# Editing a minibinder against an ANTAR domain protein

The target is an ANTAR domain-containing protein from Actinomycetes, possibly just one domain of it. Its site is mostly helical, with hydrophobic patches bordered by charged side chains.

Target sequence: MSDADEVAPDGRMAQAQLDLAAARAQVEELGRALQSSRQIGMAMGILMERHRLAPDRAFQVLKQMSQRRNVKLREVADAIVEPGSAAPA

Starting binder, 63 residues: MSIKLSESEIMRYLFAFMAFGLSPEAFLELLKKDFEPKDLADVVRQILKFARKNMGDDDLPFQ

A model of the two together, with the target as the first chain:
Amino acid sequence: MSDADEVAPDGRMAQAQLDLAAARAQVEELGRALQSSRQIGMAMGILMERHRLAPDRAFQVLKQMSQRRNVKLREVADAIVEPGSAAPA
Amino acid sequence: MSIKLSESEIMRYLFAFMAFGLSPEAFLELLKKDFEPKDLADVVRQILKFARKNMGDDDLPFQ
């Protein structure tokens, strides 16, 4: 007798809840990996609007700028989000 | 059942996550529109792997 035959709709609901819990743990880890990424998201949004780019293309632009300037993505994103903030010095 | 996300798909979800500050629950609800519960952990794992490779300061060799 297969245990699969005992997996009624209620059993599928329990498995779905376990699957969702595992996925939630992965999303929480993603959140930790991205905890300083808000500026990158804002810069992408600006590039997407300004140049009519899909998200992956906007990210490629940021990545190329970061690589060419040998600076972190967040620094490139800062420059896009706040282009005049450094001028007062 | 191997779901393989393209870079475009990954960036679309990552952009939504970052730009809107989605809670884990909200991000999962977004993903559930396109994927079944059994696939969600693998989908998020692919997204996480991409993010660590391309966006995490701690994971990037900074020279």

All structures and binding effects here are computed predictions, not measurements. Edits always name binder residues, and each variant is compared with the parent sequence, the best design so far.

## S8E/F15D/L48F

Q: S8 hydrogen-bonds to target D56, F15 rests on target M44, G45 and M48, and L48 on target E29 and L30. What verdict would you give S8E/F15D/L48F?

A: Very unfavourable; predicted binding falls sharply. No reliable pose emerges, so the new contacts are unknown. Putting aspartate's charge on a nonpolar patch is a plausible cause, though any of the edits could contribute.

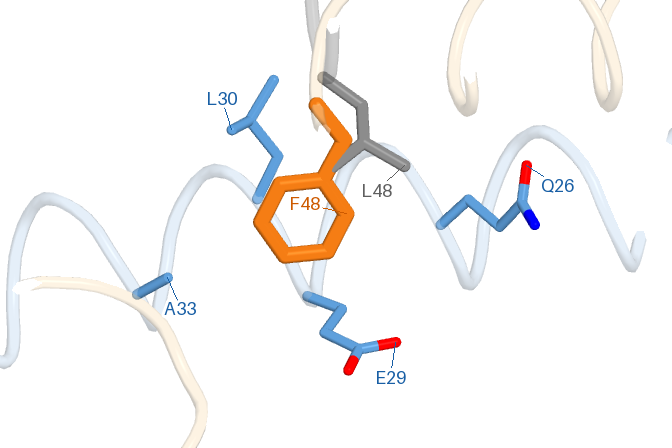
L48F beside target Q26, E29, L30 and A33, with the old side chain gray, the new one orange and target residues blue. The close-ups each come from a single predicted structure, whose polar contacts are dashed; the description keeps to bonds found in a majority of the models.

## F27L/L48A/Q63R

Q: F27 contacts target V27 and L30, L48 meets target E29 and L30, and Q63 grazes target N70. What's the likely effect of F27L/L48A/Q63R?

A: Likely a loss in binding. L27 keeps only target V27, A48 scarcely reaches target L30, and R63 finds no lasting partner. Binder L14 and I47 also lose target L30, suggesting that this leucine is left poorly covered.

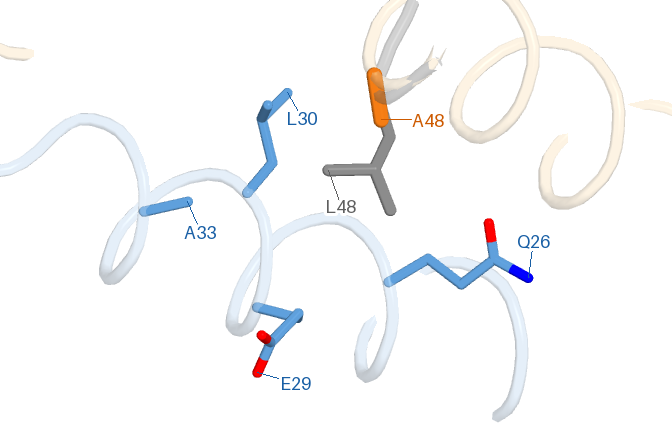
L48A with target Q26, E29, L30 and A33.

## F15Y/G21E/F27I

Q: F15 covers target M44, G45 and M48, loop residue G21 brushes target R38, and F27 meets target V27 and L30. Would F15Y/G21E/F27I make a poorer binder?

A: No, a better one is predicted, and it becomes the parent sequence. Y15 keeps the same patch, E21 forms a salt bridge with target R38, and I27 retains target V27. Pairing charges while keeping a ring at 15 may help, but no edit is tested alone.

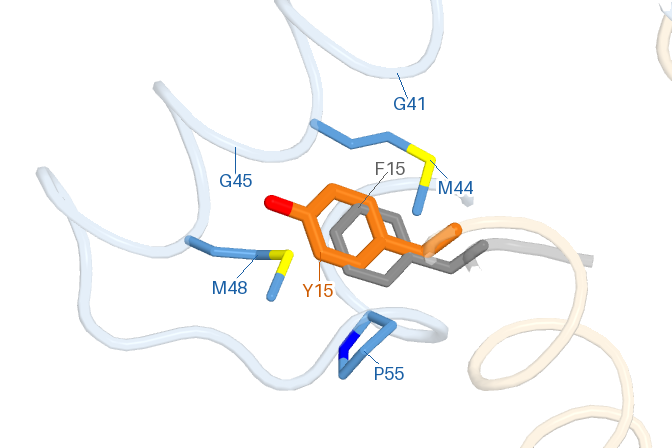
F15Y with target G41, M44, G45, M48 and P55.

## E21R/P37D/Q63N

Q: E21 pairs with target R38, P37 in helix 3 lies against target A16 and L20, and Q63 has no stable contact. Which binds more strongly, E21R/P37D/Q63N or the parent sequence?

A: The parent sequence, by prediction. R21 puts positive charge beside target R38, D37 only skims target D19, and N63 stays free. Like-charge repulsion and lost nonpolar contact may both matter.

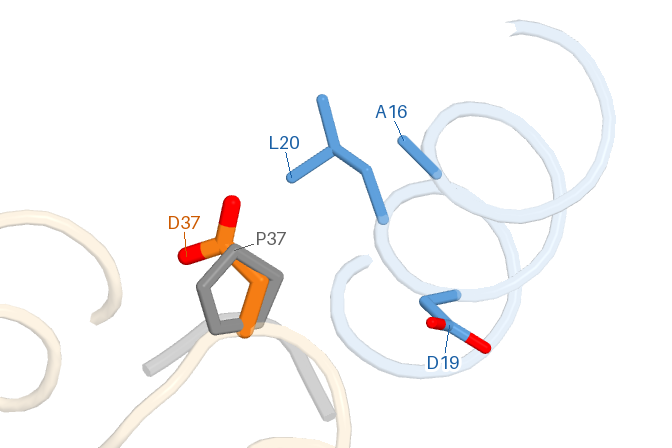
P37D with target A16, D19 and L20.

## Y15V/R52N

Q: Y15 spans target M44, G45 and M48, while R52 forms a salt bridge with target E29. How would you judge Y15V/R52N?

A: Unfavourable; modelled binding goes down. V15 reaches only target M44, and N52 trades the bridge for a faint touch on target A33. Both replacements seem too short for their jobs.

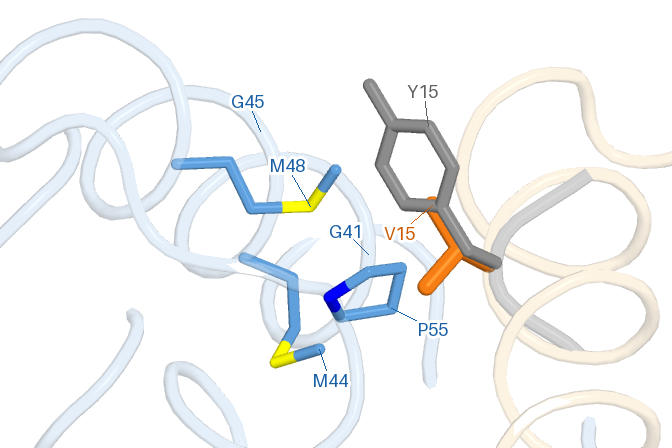
Y15V with target M44, G45 and M48.

## F50L/D57E

Q: F50 in helix 3 leans on target F59, and loop residue D57 grazes target K72 and R74. What would you expect from F50L/D57E?

A: Likely no real change, and the parent sequence stays. Neither new residue holds a steady contact, so the ring at 50 looks dispensable, perhaps because other binder residues also cover target F59.

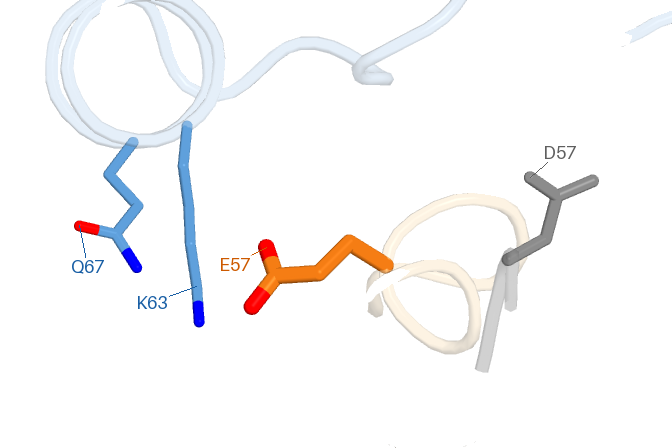
D57E with target K63 and Q67, the old binder overlaid on the new pose.

## E21G/A41P

Q: E21 bridges to target R38, and A41 sits against target A22 and A23. Suppose E21G/A41P were present: would binding suffer?

A: No, it is predicted to be about as good, though the edits are not kept. G21 loses the bridge, while P41 adds target D19 to its contacts. Either the bridge is worth little or proline offsets its loss.

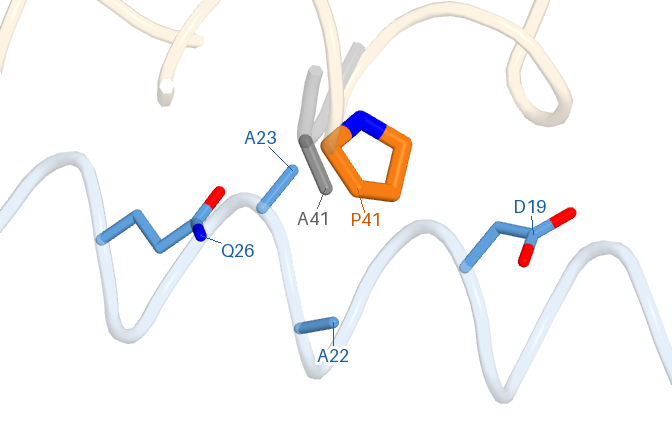
A41P with target D19, A22, A23 and Q26.

## Y15T/A19E/F62Q

Q: Y15 covers target M44, G45 and M48, A19 brushes target R38 and G41, and F62 in the tail lies on target N70 and K72. How does Y15T/A19E/F62Q rank against the parent sequence?

A: The parent sequence is computed to bind more strongly. T15 keeps only target M44, E19 skims target G41, M42 and G45, and Q62 disengages. Removing two rings probably leaves less surface buried.

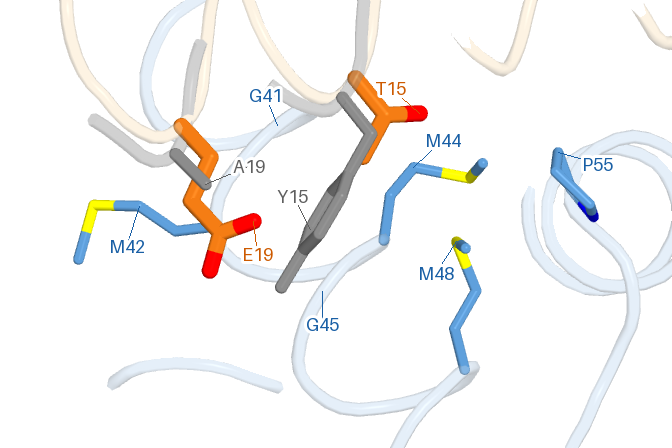
Y15T/A19E with target G41, M42, M44, G45 and M48.

## L14F/R52K/F62L

Q: L14 touches target L34, R52 pairs with target E29, and F62 meets target N70 and K72. What is your verdict on L14F/R52K/F62L?

A: Very unfavourable; predicted binding drops a long way. F14 and K52 keep their predecessors' partners, while L62 loses its hold. The contacts do not explain so large a fall, although crowding by the bulkier F14 is possible.

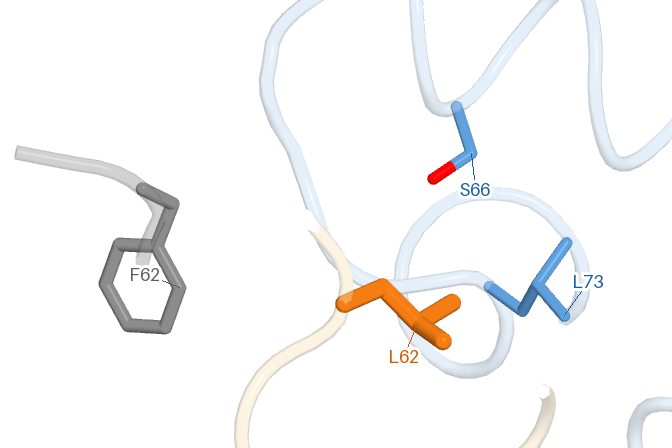
F62L with target S66 and L73, the old binder overlaid on the new pose.

## F17I/P37Y/K38S

Q: F17 contacts target L30 and L34, P37 meets target A16 and L20, and K38 grazes target D19. What's the likely effect of F17I/P37Y/K38S?

A: Likely a gain in binding, and this variant becomes the parent sequence. I17 keeps target L34, Y37 and S38 retain the old partners, and binder L28 gains target A23. Tyrosine may cover target L20 more broadly than proline does, but the contacts single out no edit.

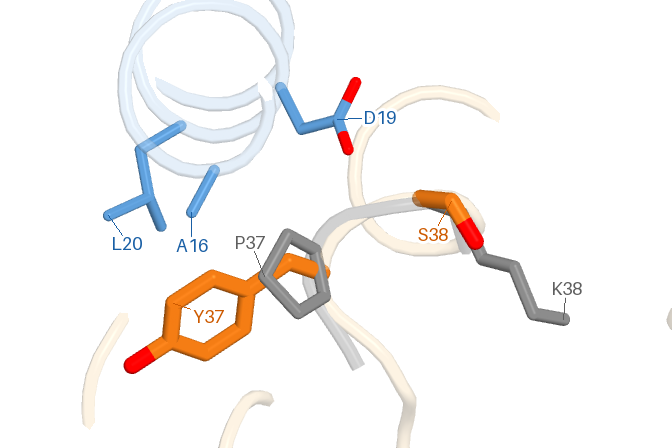
P37Y/K38S with target A16, D19 and L20.

## R45K/F50V/L60V

Q: R45 brushes target Q26, F50 rests on target F59, and L60 on target A33. With R45K/F50V/L60V, would this be a poorer binder?

A: No, it is modelled as about equal, and the parent sequence stays. K45 still brushes target Q26, and both valines lose contact. Those contacts may be minor, or offset as binder Y15 gains target G41 and binder A51 gains target L34.

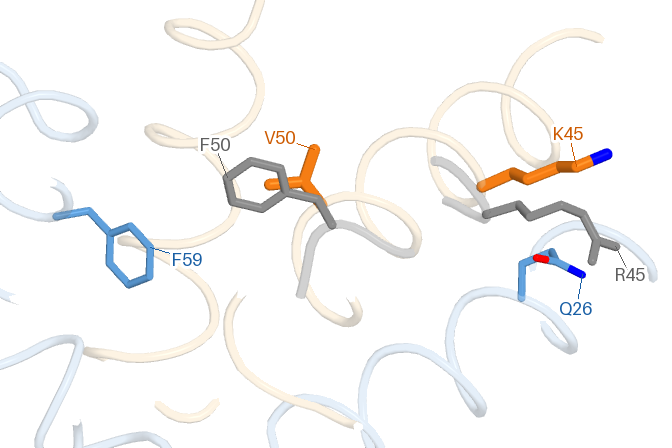
R45K/F50V with target Q26 and F59.

## E21S/L28M/D58G

Q: E21 and D58 form salt bridges with target R38 and K72 respectively, and L28 lies along target A23, R24 and V27. Which binds more strongly, E21S/L28M/D58G or the parent sequence?

A: Neither; their predictions look equivalent, so nothing carries forward. Both bridges disappear, and M28 loses target R24. Exposed charge pairs often add little because water competes for them, which may apply here.

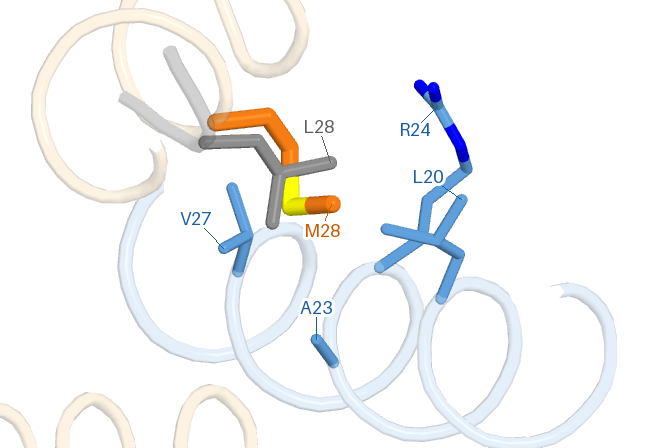
L28M with target L20, A23, R24 and V27.

## A19F/E21G

Q: A19 in helix 1 now rests on target G41, and E21 pairs with target R38. What verdict does A19F/E21G earn?

A: Neutral; computed binding is flat, and the parent sequence stays. F19 adds target M42 and a backbone hydrogen bond with target R38, while G21 gives up the bridge. That charge pair again seems replaceable.

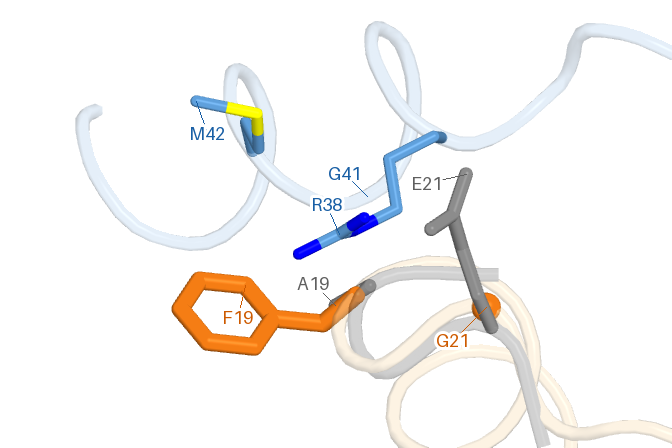
A19F/E21G with target R38, G41 and M42.

## M11V/V44A

Q: M11 in helix 1 contacts target M44, P55, D56 and F59, and V44 in helix 3 meets target Q26, V27 and L30. What is M11V/V44A likely to do?

A: A gain in binding is predicted, making this the parent sequence. V11 loses only target M44, and A44 keeps only target Q26. Binder Y15 gains target G41 and binder M55 gains target I40, though binder L28 loses its contacts. Smaller side chains may let the helices settle into a better fit.

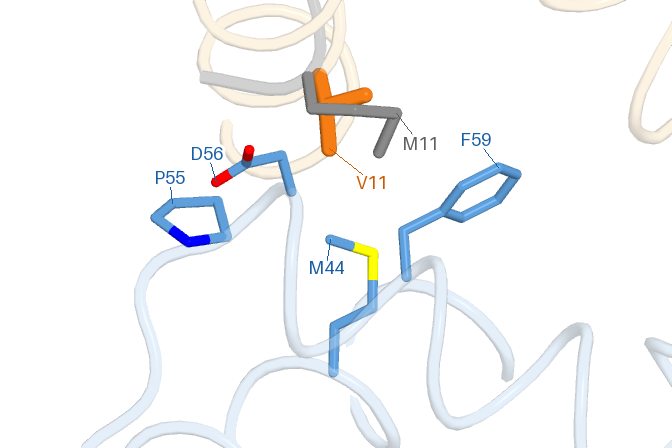
M11V with target M44, P55, D56 and F59.

## P24D/M55F

Q: P24 in helix 2 touches target E28, and M55 in helix 3 nestles among target I40, F59 and L73. Suppose P24D/M55F were present: would the binder be poorer?

A: Yes, a poorer one is predicted. Yet D24 adds target V27, and F55 adds target L34 and a backbone hydrogen bond with target R74. Repulsion from target E28 or an awkwardly fitting ring could outweigh these additions.

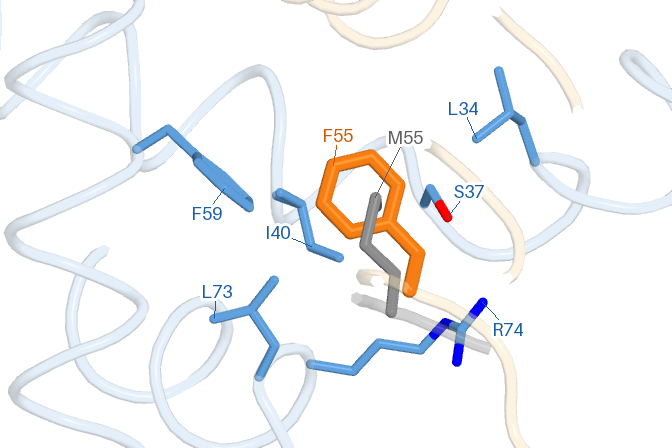
M55F with target L34, I40, F59, L73 and R74.

## Y37V/M55F/D57P

Q: Y37 lies on target L20, M55 contacts target I40, F59 and L73, and D57 has no steady partner. Where does Y37V/M55F/D57P rank against the parent sequence?

A: The parent sequence is expected to bind more strongly. V37 adds target D19, F55 adds target L34, and P57 remains unengaged. These contacts leave the loss unexplained; ring shape at 55 or altered backbone preferences might contribute.

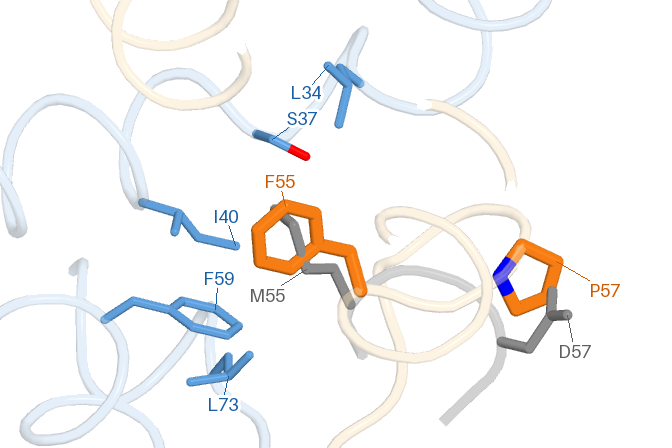
M55F/D57P with target L34, S37, I40, F59 and L73.

## M55F/D59N

Q: M55 sits among target I40, F59 and L73, while loop residue D59 makes no lasting contact. What verdict would you give M55F/D59N?

A: Unfavourable; predicted binding goes down. F55 adds target L34 and a backbone hydrogen bond with target S37, while N59 stays free. M55F is never tested alone, but every variant carrying it fares worse, suggesting that flexible methionine fits here better than a rigid ring.

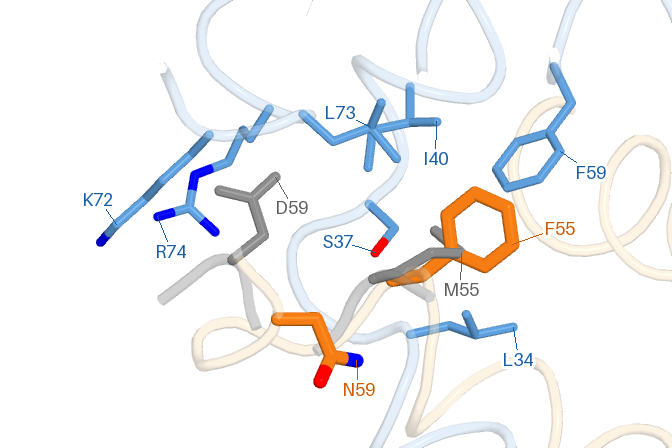
M55F/D59N with target L34, S37, I40, F59 and L73.

## What this target wants

The best design carries M11V/F15Y/F17I/G21E/F27I/P37Y/K38S/V44A. It has a confidently modelled interface and is predicted to bind far better than the starting binder.

Final sequence: MSIKLSESEIVRYLYAIMAFELSPEAILELLKKDFEYSDLADVARQILKFARKNMGDDDLPFQ

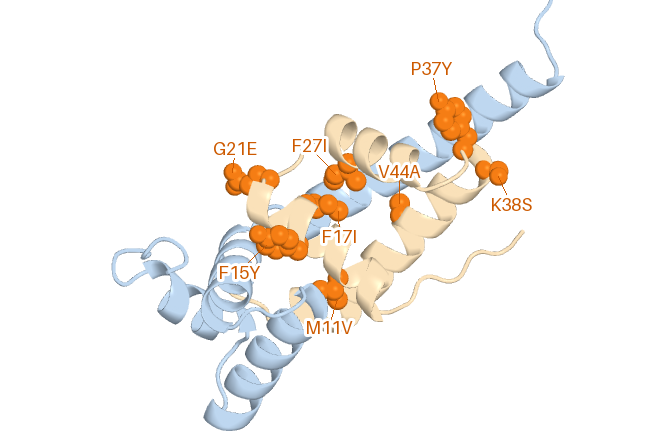
The final complex, with the target pale blue, the binder pale orange and side chains that differ from the start as orange spheres.

The predictions favour a mainly hydrophobic binder face, though grouped edits make each preference an inference. In helix 1, they favour an aromatic residue at 15 over target M44, G45 and M48, with L14, I17 and M18 around target L34. In helix 3, they favour leucine at 48 against target L30, methionine at 55 among target I40, F59 and L73, and possibly tyrosine at 37 on target L20. Compact side chains suit binder positions 11 and 44, and isoleucine serves at 17 and 27.

At the rim, binder R52, which pairs with target E29, and binder F62 seem worth keeping, since variants replacing either fare worse. The salt bridges from binder positions 21 and 58 and the ring at 50 appear optional.

The predictions disfavour small or charged residues at binder position 15, phenylalanine at 14, 48 or 55, alanine at 48, and like charges facing target R38, D19 or E28. They appear to reward a good fit more than added contacts.